The target was a Cro/CI family transcriptional regulator from Gammaproteobacteria.

Target sequence: MNDIQRAIHIIGTNRLAKACRVKHPSVNKWGKAGRLPRTEWTGETRYAEVIEQLSEGRVTVKELLRLPHRPPR

Starting nanobody, numbered sequentially along the chain: QVQLVESGGGLVQAGGSLRLSCAASGATSSIVLMTWFRQAPGKEREFVAAVLWDYGQTTYLPSVKGRFTISRDNAKNTVYLQMSSLKPEDTAVYYCGGRVSSSSYGSEQWFYWGQGTQVTVSS

Modelled complex:
């Protein structure tokens, strides 16, 4: 289970999507890819902070920003 | 709060190299990600490269991948952008950016910018 999937398990897809102001398919895509969108690296979005707060620190910003071991195809 | 200061810009001929530096000061223990952006006249600011501070993972704008290398020196709180095989289209002001983690979501500045350093690549 990657760190994104762990966060989704702790928080729930619906609650996570509402807090980040995105739709369910975006959250599912993040979980499948094991990474947040590139906008998190460009400074355009701050989903990682929202997710850390909702998980009460059980999944951290530093963990959530990591890229998967092997890029998804 | 974090302050970022860029240096190393200048005029260089096409095919040349430059190394940019970005020194971070202040609350640097909270830095999670350091970035380089660039902005050419009449264009929007464009992401160039980033490095995760603790893990060292990097990502690049596709058009610079293989020519530019981002690196960090955690002991000096400094990131570098080694630019090689420079092209006239790389001409821009280059900005250093820094993302910080915070215990107070929504009430603190979370992304910091330097003032920029000019890179000019002549043909």
């Amino acid at each position: 289970m990657n760190d994104i999937q762990r966060a989704i398990h702790i928080i729930g897809t619906n609650r996570l999507a509402k807090a980040c102001r995105v739709k369910h398919p975006s959250v599912n895509k993040w979980g499948k890819a094991g990474r947040l969108p590139r906008t998190e690296w460009t400074g355009e979005t701050r989903y990682a902070e929202v997710i850390e707060q909702l998980s009460e620190g059980r999944v951290t910003v530093k963990e959530l920003l990591r890229l998967p071991h092997r890029p998804p195809r | 709060q974090v302050q970022l200061v860029e240096s190393g810009g200048g005029l260089v001929q096409a095919g040349g190299s430059l190394r940019l530096s970005c020194a971070a000061s202040g609350a640097t223990s909270s830095i999670v990600l350091m970035t380089w952006f660039r902005q050419a006249p009449g264009k929007e600011r464009e992401f160039v490269a980033a490095v995760l501070w603790d893990y060292g993972q990097t990502t690049y704008l596709p058009s610079v991948k293989g020519r530019f290398t981002i690196s960090r020196d955690n002991a000096k709180n400094t990131v570098y952008l080694q630019m090689s095989s420079l092209k006239p289209e790389d001409t821009a002001v280059y900005y250093c950016g820094g993302r910080v983690s915070s215990s107070s979501y929504g009430s603190e500045q979370w992304f910091y910018w330097g003032q920029g350093t000019q890179v000019t690549v002549s043909s």

All structures here were modelled, so every effect on binding is a prediction rather than a measurement.

## Design 1: Gln109Pro/Phe111Trp

Both replacements were in CDR3, where Gln109 had no stable partner and Phe111 rested against target Thr42 and Gly43. The design was predicted to bind more tightly and became the baseline. Trp111 kept the same partners, and Pro109 found none. The larger ring may have covered that patch better, or proline may have stiffened the loop.

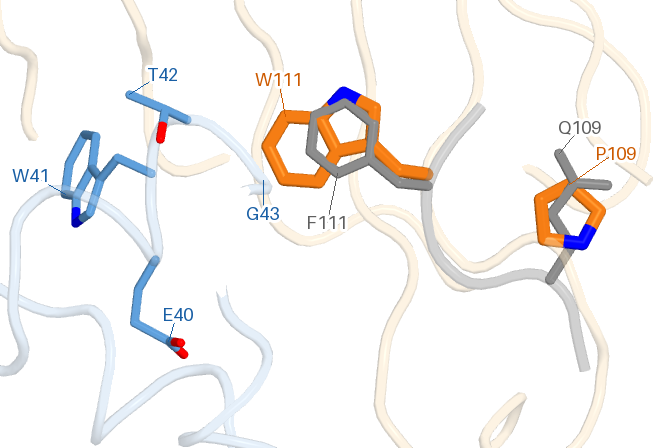
Phe111Trp and Gln109Pro with target Trp41, Thr42 and Gly43, showing old side chains in gray, new ones in orange and target residues in blue. Here and below, any dashes link polar atoms that lie close in one sampled model; only those that persist from model to model count as bonds in the text.

## Design 2: Val51Phe/Tyr55Trp/Thr59Met

In CDR2, Val51 grazed target Trp41, Tyr55 lay against target Lys62 and Arg66, and Thr59 contacted Trp41. The modelled interface improved, and all three replacements joined the baseline. Phe51 had no lasting contact, Trp55 kept only Arg66, and Met59 reached target Arg38 as well as Trp41. Binder Tyr105 gained target Val50, while binder Asp54 lost its packing against Lys62 but kept their salt bridge. Methionine's longer, flexible chain plausibly contributed, though its effect was not isolated.

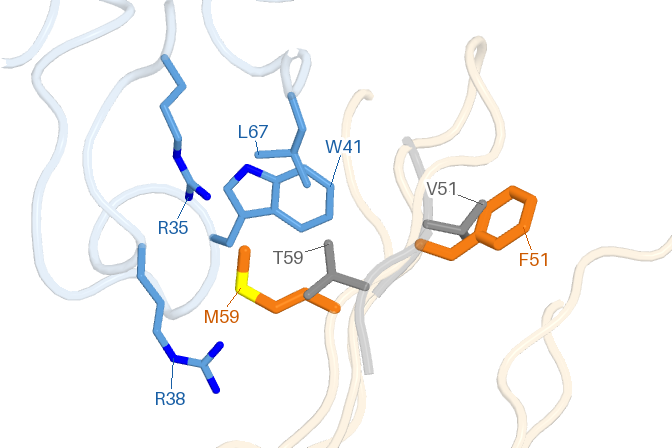
Thr59Met and Val51Phe with target Arg35, Arg38, Trp41 and Leu67.

## Design 3: Ser29Leu/Leu52Ala/Asp54Glu

Ser29 in CDR1 skimmed target Lys62, the salt-bridge partner of CDR2's Asp54, while binder Leu52 nestled among target Trp41, Leu65 and Arg66. This design came out behind in the prediction. Leu29 stayed peripheral and Glu54 kept the salt bridge, but Ala52 reached only Trp41. Losing leucine's hydrophobic bulk probably outweighed the contacts gained, including a hydrogen bond from binder Trp55 to the Lys62 backbone.

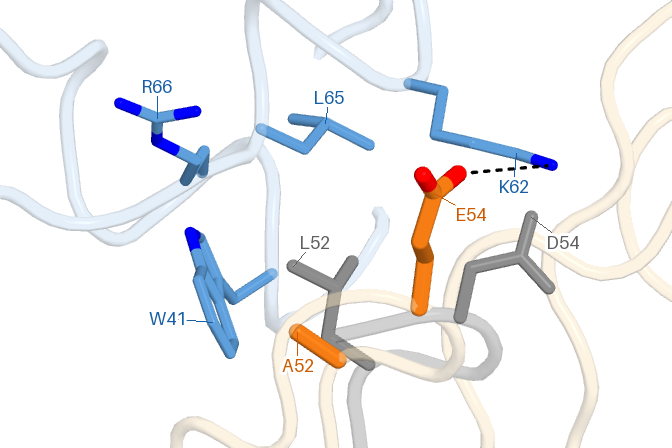
Leu52Ala and Asp54Glu with target Trp41, Lys62, Leu65 and Arg66.

## Design 4: Leu33Phe/Asp54Ile/Gly106Thr

Leu33 in CDR1 sat against target Trp41, binder Asp54 paired with target Lys62, and Gly106 in CDR3 brushed target Arg46. The combination was expected to hurt badly. The nanobody could not be placed reliably, so its new contacts were unknown. Isoleucine cannot form a salt bridge, and phenylalanine may have crowded Trp41.

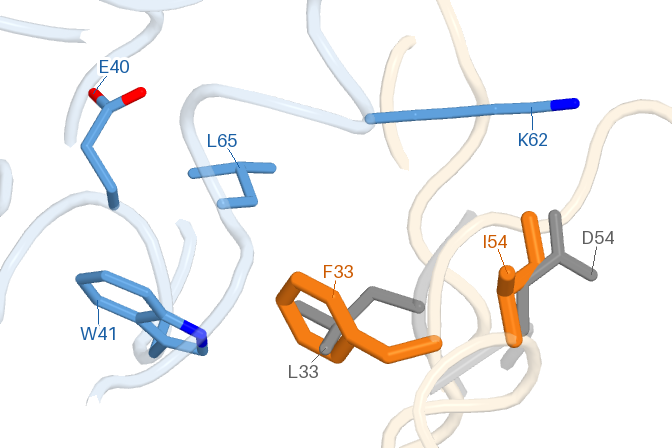
Leu33Phe and Asp54Ile with target Glu40, Trp41, Lys62 and Leu65.

## Design 5: Val32Ile/Met59Asp/Arg99Asn

Val32 in CDR1 contacted target Val61, Lys62 and Leu65, and binder Met59 spanned target Arg38 and Trp41. Arg99 in CDR3 formed salt bridges with target Glu40 and Glu49, hydrogen-bonded to the Glu40 backbone and leaned on Leu65. The design was predicted to bind much more weakly. Ile32 lost Leu65, Asn99 hardly reached Glu49 or Leu65, and binder Tyr105 lost much of its packing. Asp59 gained a salt bridge to Arg38, which apparently could not make up for the missing Arg99 network.

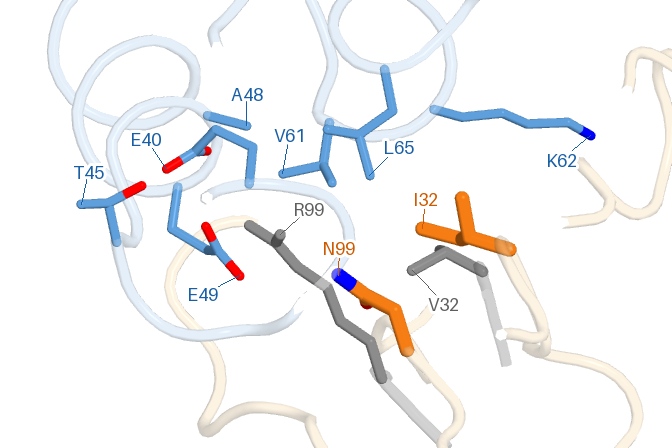
Arg99Asn and Val32Ile with target Glu40, Glu49, Val61, Lys62 and Leu65.

## Design 6: Thr35Met/Gly106Ile

Thr35 in CDR1 and Gly106 in CDR3 made only glancing contact with target Trp41 and Arg46, respectively. The modelled interface deteriorated sharply. Both new side chains remained just as marginal, and binder Asp54 and Trp55 even gained interactions with target Lys62, so the contacts did not explain the loss.

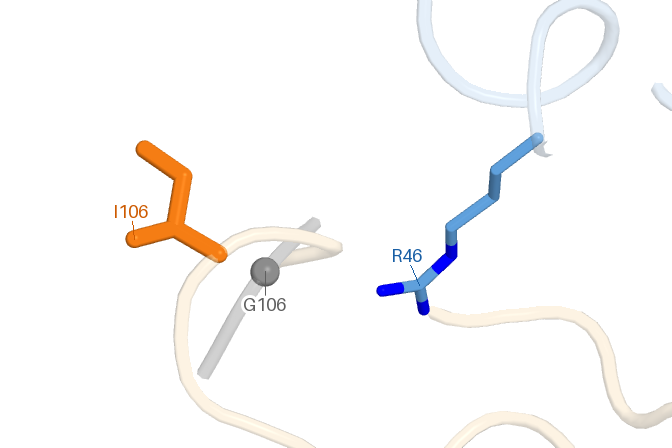
Gly106Ile with target Arg46.

## Design 7: Ile31Arg/Thr58Val/Ser102Arg

Ile31 in CDR1 grazed target Lys62, Thr58 in CDR2 skimmed target Trp41 and Leu67, and Ser102 in CDR3 had no regular partner. The result was expected to be a far weaker binder. Arg31, Val58 and Arg102 only brushed target Lys62, Trp41 and Glu52, respectively. Repulsion between Arg31 and Lys62 was conceivable, but the contacts offered no clear cause.

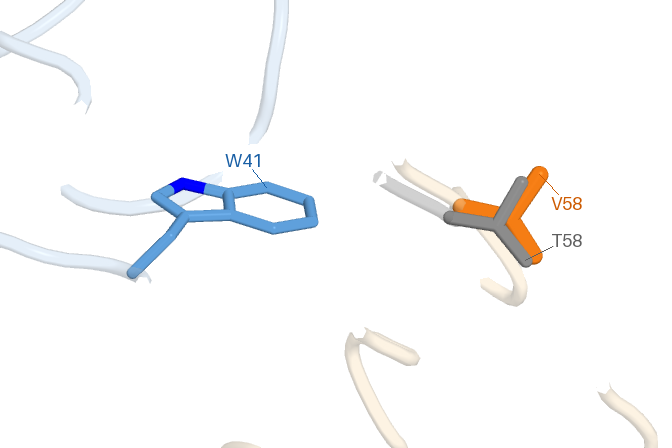
Thr58Val with target Trp41.

## Design 8: Met59Thr/Trp110Tyr/Trp111Phe

Two replacements restored starting residues: Met59 had covered target Arg38 and Trp41, and Trp111 target Thr42 and Gly43. The third changed Trp110 in CDR3, which lay against target Gly43 and Arg46. The design came out far behind in the prediction. Thr59 exchanged Arg38 for target Leu67, Tyr110 kept Arg46 and hydrogen-bonded to the Gly43 backbone, and Phe111 retained both partners. All three side chains shrank, so they may simply have buried less surface.

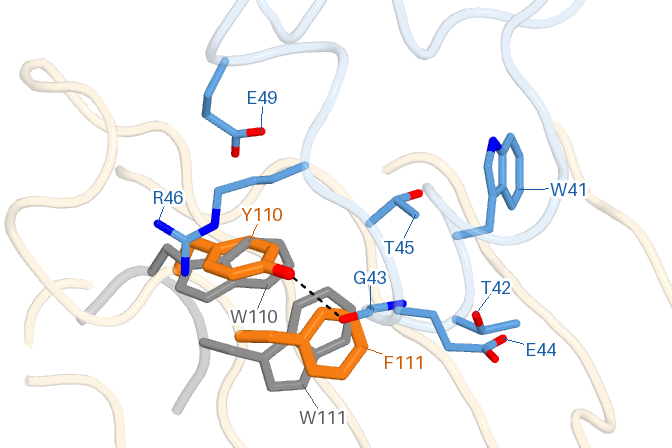
Trp110Tyr and Trp111Phe with target Thr42, Gly43 and Arg46.

## Design 9: Trp55Glu/Trp110His

Binder Trp55 rested on target Arg66, and Trp110 on target Gly43 and Arg46. Replacing both was expected to hurt greatly. Glu55 still contacted Arg66 but formed no salt bridge, while His110 traded its partners for target Glu49. Binder Tyr105 and Trp111 lost target Arg46 and Thr42, respectively. Broad aromatic rings pack well against arginine, and the smaller polar residues were probably poor substitutes.

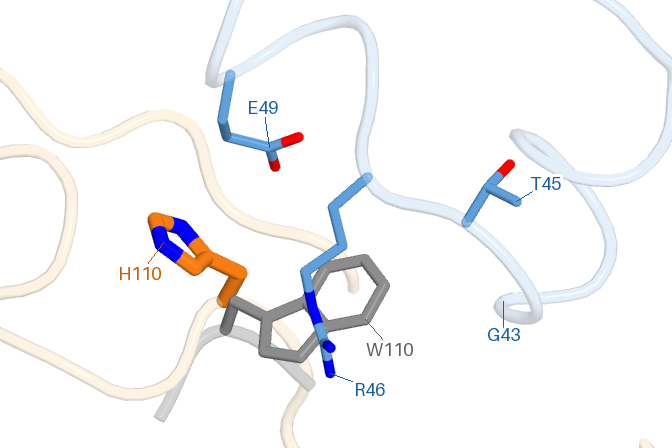
Trp110His with target Gly43, Thr45, Arg46 and Glu49.

## Design 10: Val32Glu/Trp110Glu

Glutamate replaced both Val32, which faced target Val61, Lys62 and Leu65, and Trp110, which covered target Gly43 and Arg46. Predicted binding was far weaker, and no dependable arrangement of the complex emerged. Despite the nearby positive charges, these sites seemed to need nonpolar packing, and burying a carboxylate is costly.

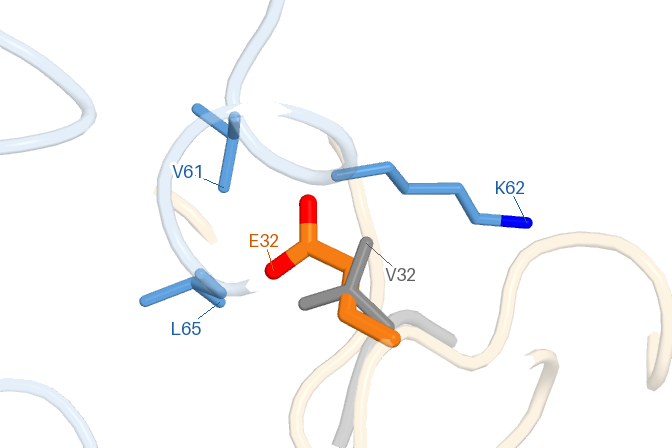
Val32Glu with target Val61, Lys62 and Leu65.

## Design 11: Ser29Thr/Gly106Arg

Binder Ser29 and Gly106 sat at the rim, just reaching target Lys62 and Arg46, respectively. The prediction was essentially unchanged, and the baseline was kept. Thr29 still grazed Lys62, and Arg106 made no persistent contact. Both were probably tolerated because they stayed largely outside the interface, which also suggested that glycine was not essential at position 106.

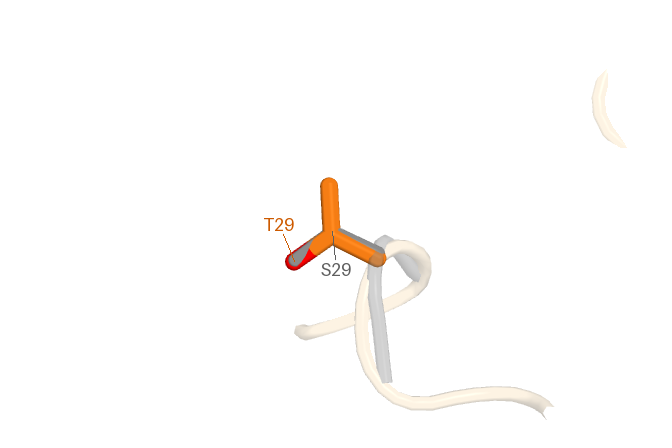
Ser29Thr, with no target residue close enough to be drawn.

## Design 12: Val32Ser/Trp55Asn/Arg99Tyr

Binder Val32 contacted target Val61, Lys62 and Leu65, Trp55 covered target Arg66, and Arg99 bridged target Glu40 and Glu49. This was expected to be a much weaker binder. Its placement was too uncertain to assign contacts. Removing two nonpolar side chains and a paired charge likely weakened all three CDRs' hold at once.

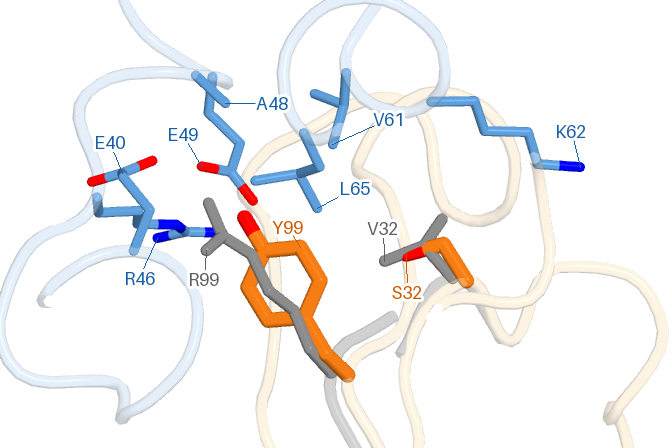
Arg99Tyr and Val32Ser, laid onto the baseline's pose, with target Glu40, Glu49, Val61, Lys62 and Leu65.

## Design 13: Ala50Phe/Trp55Gly/Trp111Tyr

Ala50 in CDR2 sat against target Trp41, binder Trp55 against target Arg66, and Trp111 against target Thr42 and Gly43. The modelled interface deteriorated severely, leaving no trustworthy binding mode. Phenylalanine may not have fitted beside Trp41, and glycine left no side chain to cover Arg66, but the three effects could not be separated.

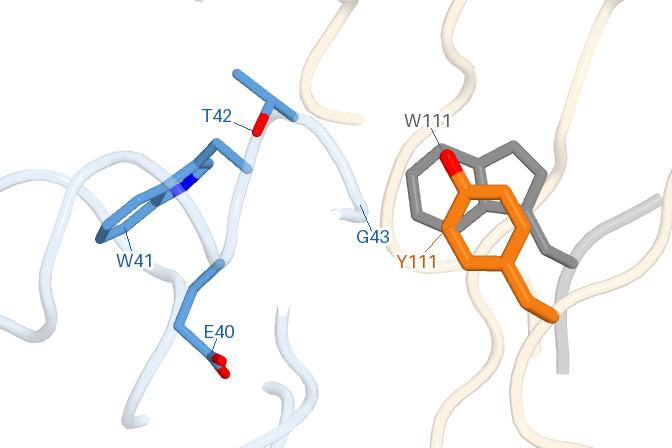
Trp111Tyr with target Glu40, Trp41, Thr42 and Gly43.

## Design 14: Thr35Tyr/Asp54Tyr/Ser102Asp

Binder Thr35 lightly touched target Trp41, Asp54 paired with target Lys62, and Ser102 had no consistent partner. The design fell far behind in the prediction and could not be positioned with confidence. Possible causes included the loss of the charge facing Lys62 and crowding by the bulky Tyr35.

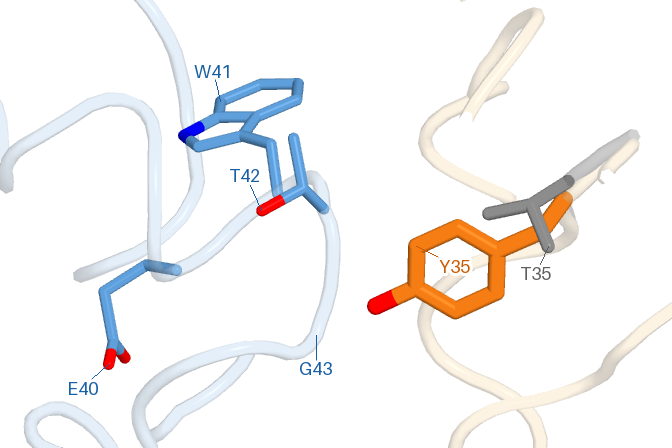
Thr35Tyr with target Glu40, Trp41, Thr42 and Gly43.

## Design 15: Ile31Phe/Leu52Gly

Binder Ile31 brushed target Lys62, whereas Leu52 engaged target Trp41, Leu65 and Arg66. The design was predicted to bind more weakly. Phe31 remained peripheral, Gly52 kept only a trace of contact with Trp41, and binder Tyr105 lost target Arg46. As with alanine in design 3, shortening position 52 probably left a gap in the packing.

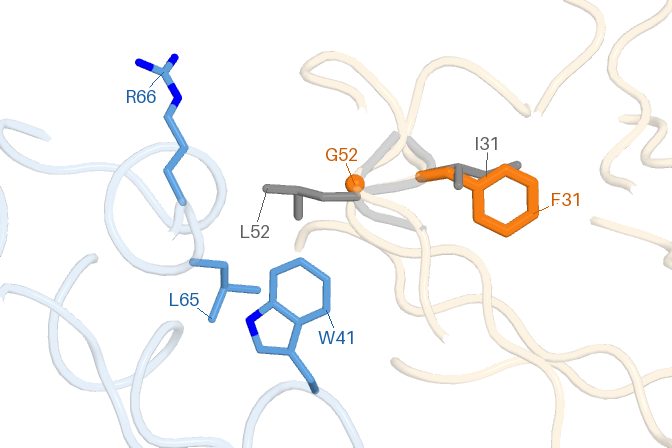
Leu52Gly and Ile31Phe with target Trp41, Leu65 and Arg66.

## Design 16: Thr58Ile/Arg99Tyr/Tyr105Thr

Binder Thr58 skimmed target Trp41 and Leu67, Arg99 paired with target Glu40 and Glu49, and Tyr105 in CDR3 stretched across target Arg46, Glu49, Val50 and Gln53. These replacements were expected to hurt considerably. Ile58 stayed marginal, Tyr99 contacted Arg46 and hydrogen-bonded to Glu49, and Thr105 had no stable partner. Binder Phe47 and Trp110 also lost contacts. New hydrogen bonds from binder Ser102 to Glu49 apparently could not replace the salt bridges and aromatic packing.

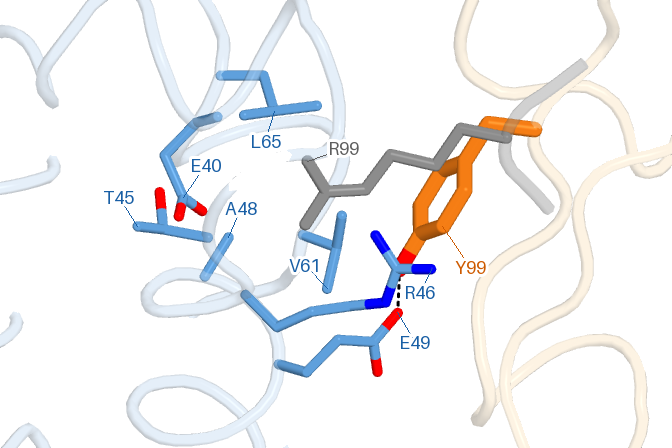
Arg99Tyr with target Glu40, Arg46, Glu49 and Leu65.

## Design 17: Ser29Asn/Thr58Met/Arg99Asn

Binder Ser29 grazed target Lys62, Thr58 just reached target Trp41 and Leu67, and Arg99 held target Glu40 and Glu49. Much weaker binding was predicted, with no reliable geometry to inspect. Arg99Asn was the likeliest cause, since a short, neutral side chain cannot form those salt bridges.

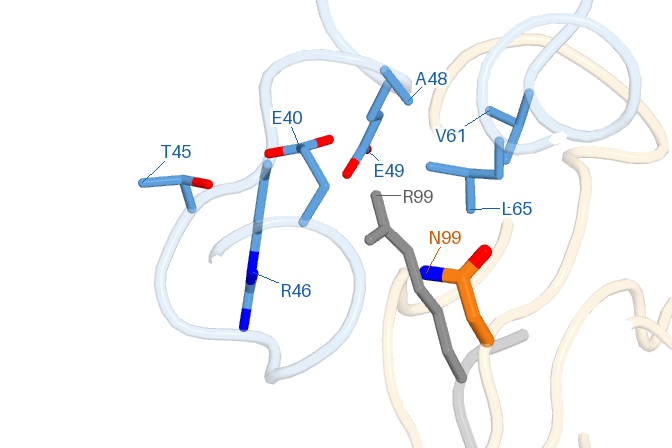
Arg99Asn with target Glu40, Glu49 and Leu65.

## Design 18: Ile31Leu/Arg99Tyr/Glu108Thr

Binder Ile31 and CDR3's Glu108 made faint contact with target Lys62 and Arg46, respectively, while Arg99 linked target Glu40 and Glu49. The modelled interface deteriorated markedly. Leu31 stayed at the edge, Thr108 had no steady partner, and Tyr99 packed against and hydrogen-bonded to Glu49 but lost Glu40. Binder Phe47 and Tyr105 lost contacts too. The missing positive charge at position 99 was again a plausible explanation.

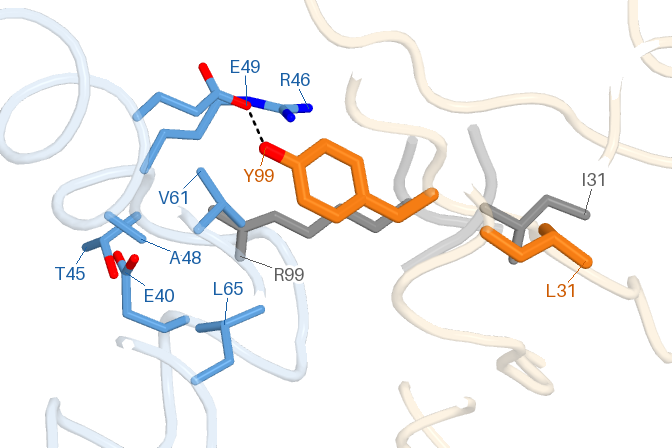
Arg99Tyr and Ile31Leu with target Glu40, Arg46, Glu49 and Leu65.

## Design 19: Ser29Tyr/Gln57Asn

Binder Ser29 brushed target Lys62, while Gln57 in CDR2 lay along target Arg66 and Leu67 and hydrogen-bonded to the Leu67 backbone. The design came out far behind in the prediction. Tyr29 gained a hydrogen bond from its backbone to Lys62. Asn57 still touched Leu67 but lost both Arg66 and the hydrogen bond, suggesting that an amide one methylene shorter could not reach.

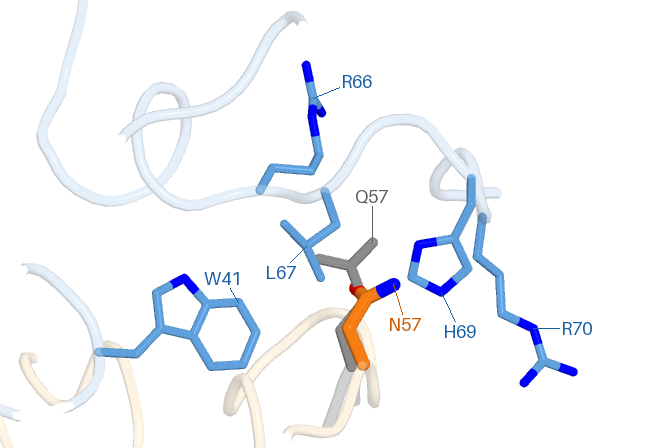
Gln57Asn with target Trp41, Arg66 and Leu67.

## What the predictions favored

Design 2 was the best overall, carrying Val51Phe/Tyr55Trp/Thr59Met/Gln109Pro/Phe111Trp. It was predicted to bind much more tightly than the starting nanobody, with moderate confidence in the modelled interface.

Final sequence: QVQLVESGGGLVQAGGSLRLSCAASGATSSIVLMTWFRQAPGKEREFVAAFLWDWGQTMYLPSVKGRFTISRDNAKNTVYLQMSSLKPEDTAVYYCGGRVSSSSYGSEPWWYWGQGTQVTVSS

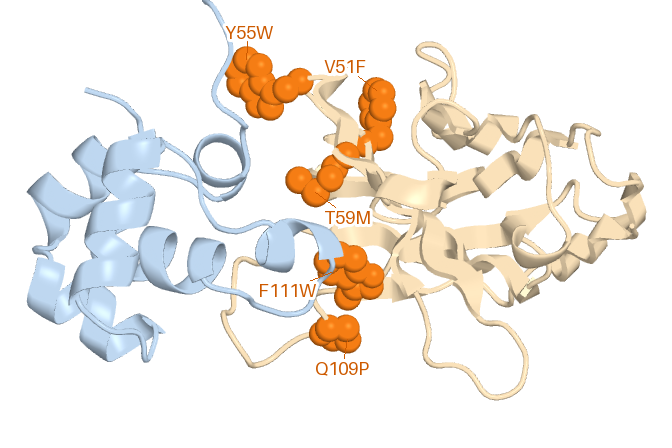
The final complex, with the target in pale blue, the binder in pale orange and side chains that differ from the start as orange spheres.

The predictions favored a hydrophobic surround for target Trp41, built from binder Leu33, Ala50, Leu52 and Met59, with nonpolar Val32 facing target Val61 and Leu65. They also favored large aromatics: Trp55 on target Arg66, Tyr105 and Trp110 around target Arg46, and Trp111 joining framework Phe37 and Phe47 at target Thr42. The preferred polar residues had both suitable chemistry and enough reach: Arg99 for target Glu40 and Glu49, an acid at position 54 for target Lys62, and Gln57 for the target's Leu67 backbone.

Since replacements always came in groups, these assignments remain inferences. Still, every design that replaced binder Arg99 or Trp110 was predicted to bind far more weakly. The predictions also argued against shortening Leu52, Gln57 or Met59, making position 32 polar, or adding bulk at positions 33, 35 and 50, beside the target's Trp41.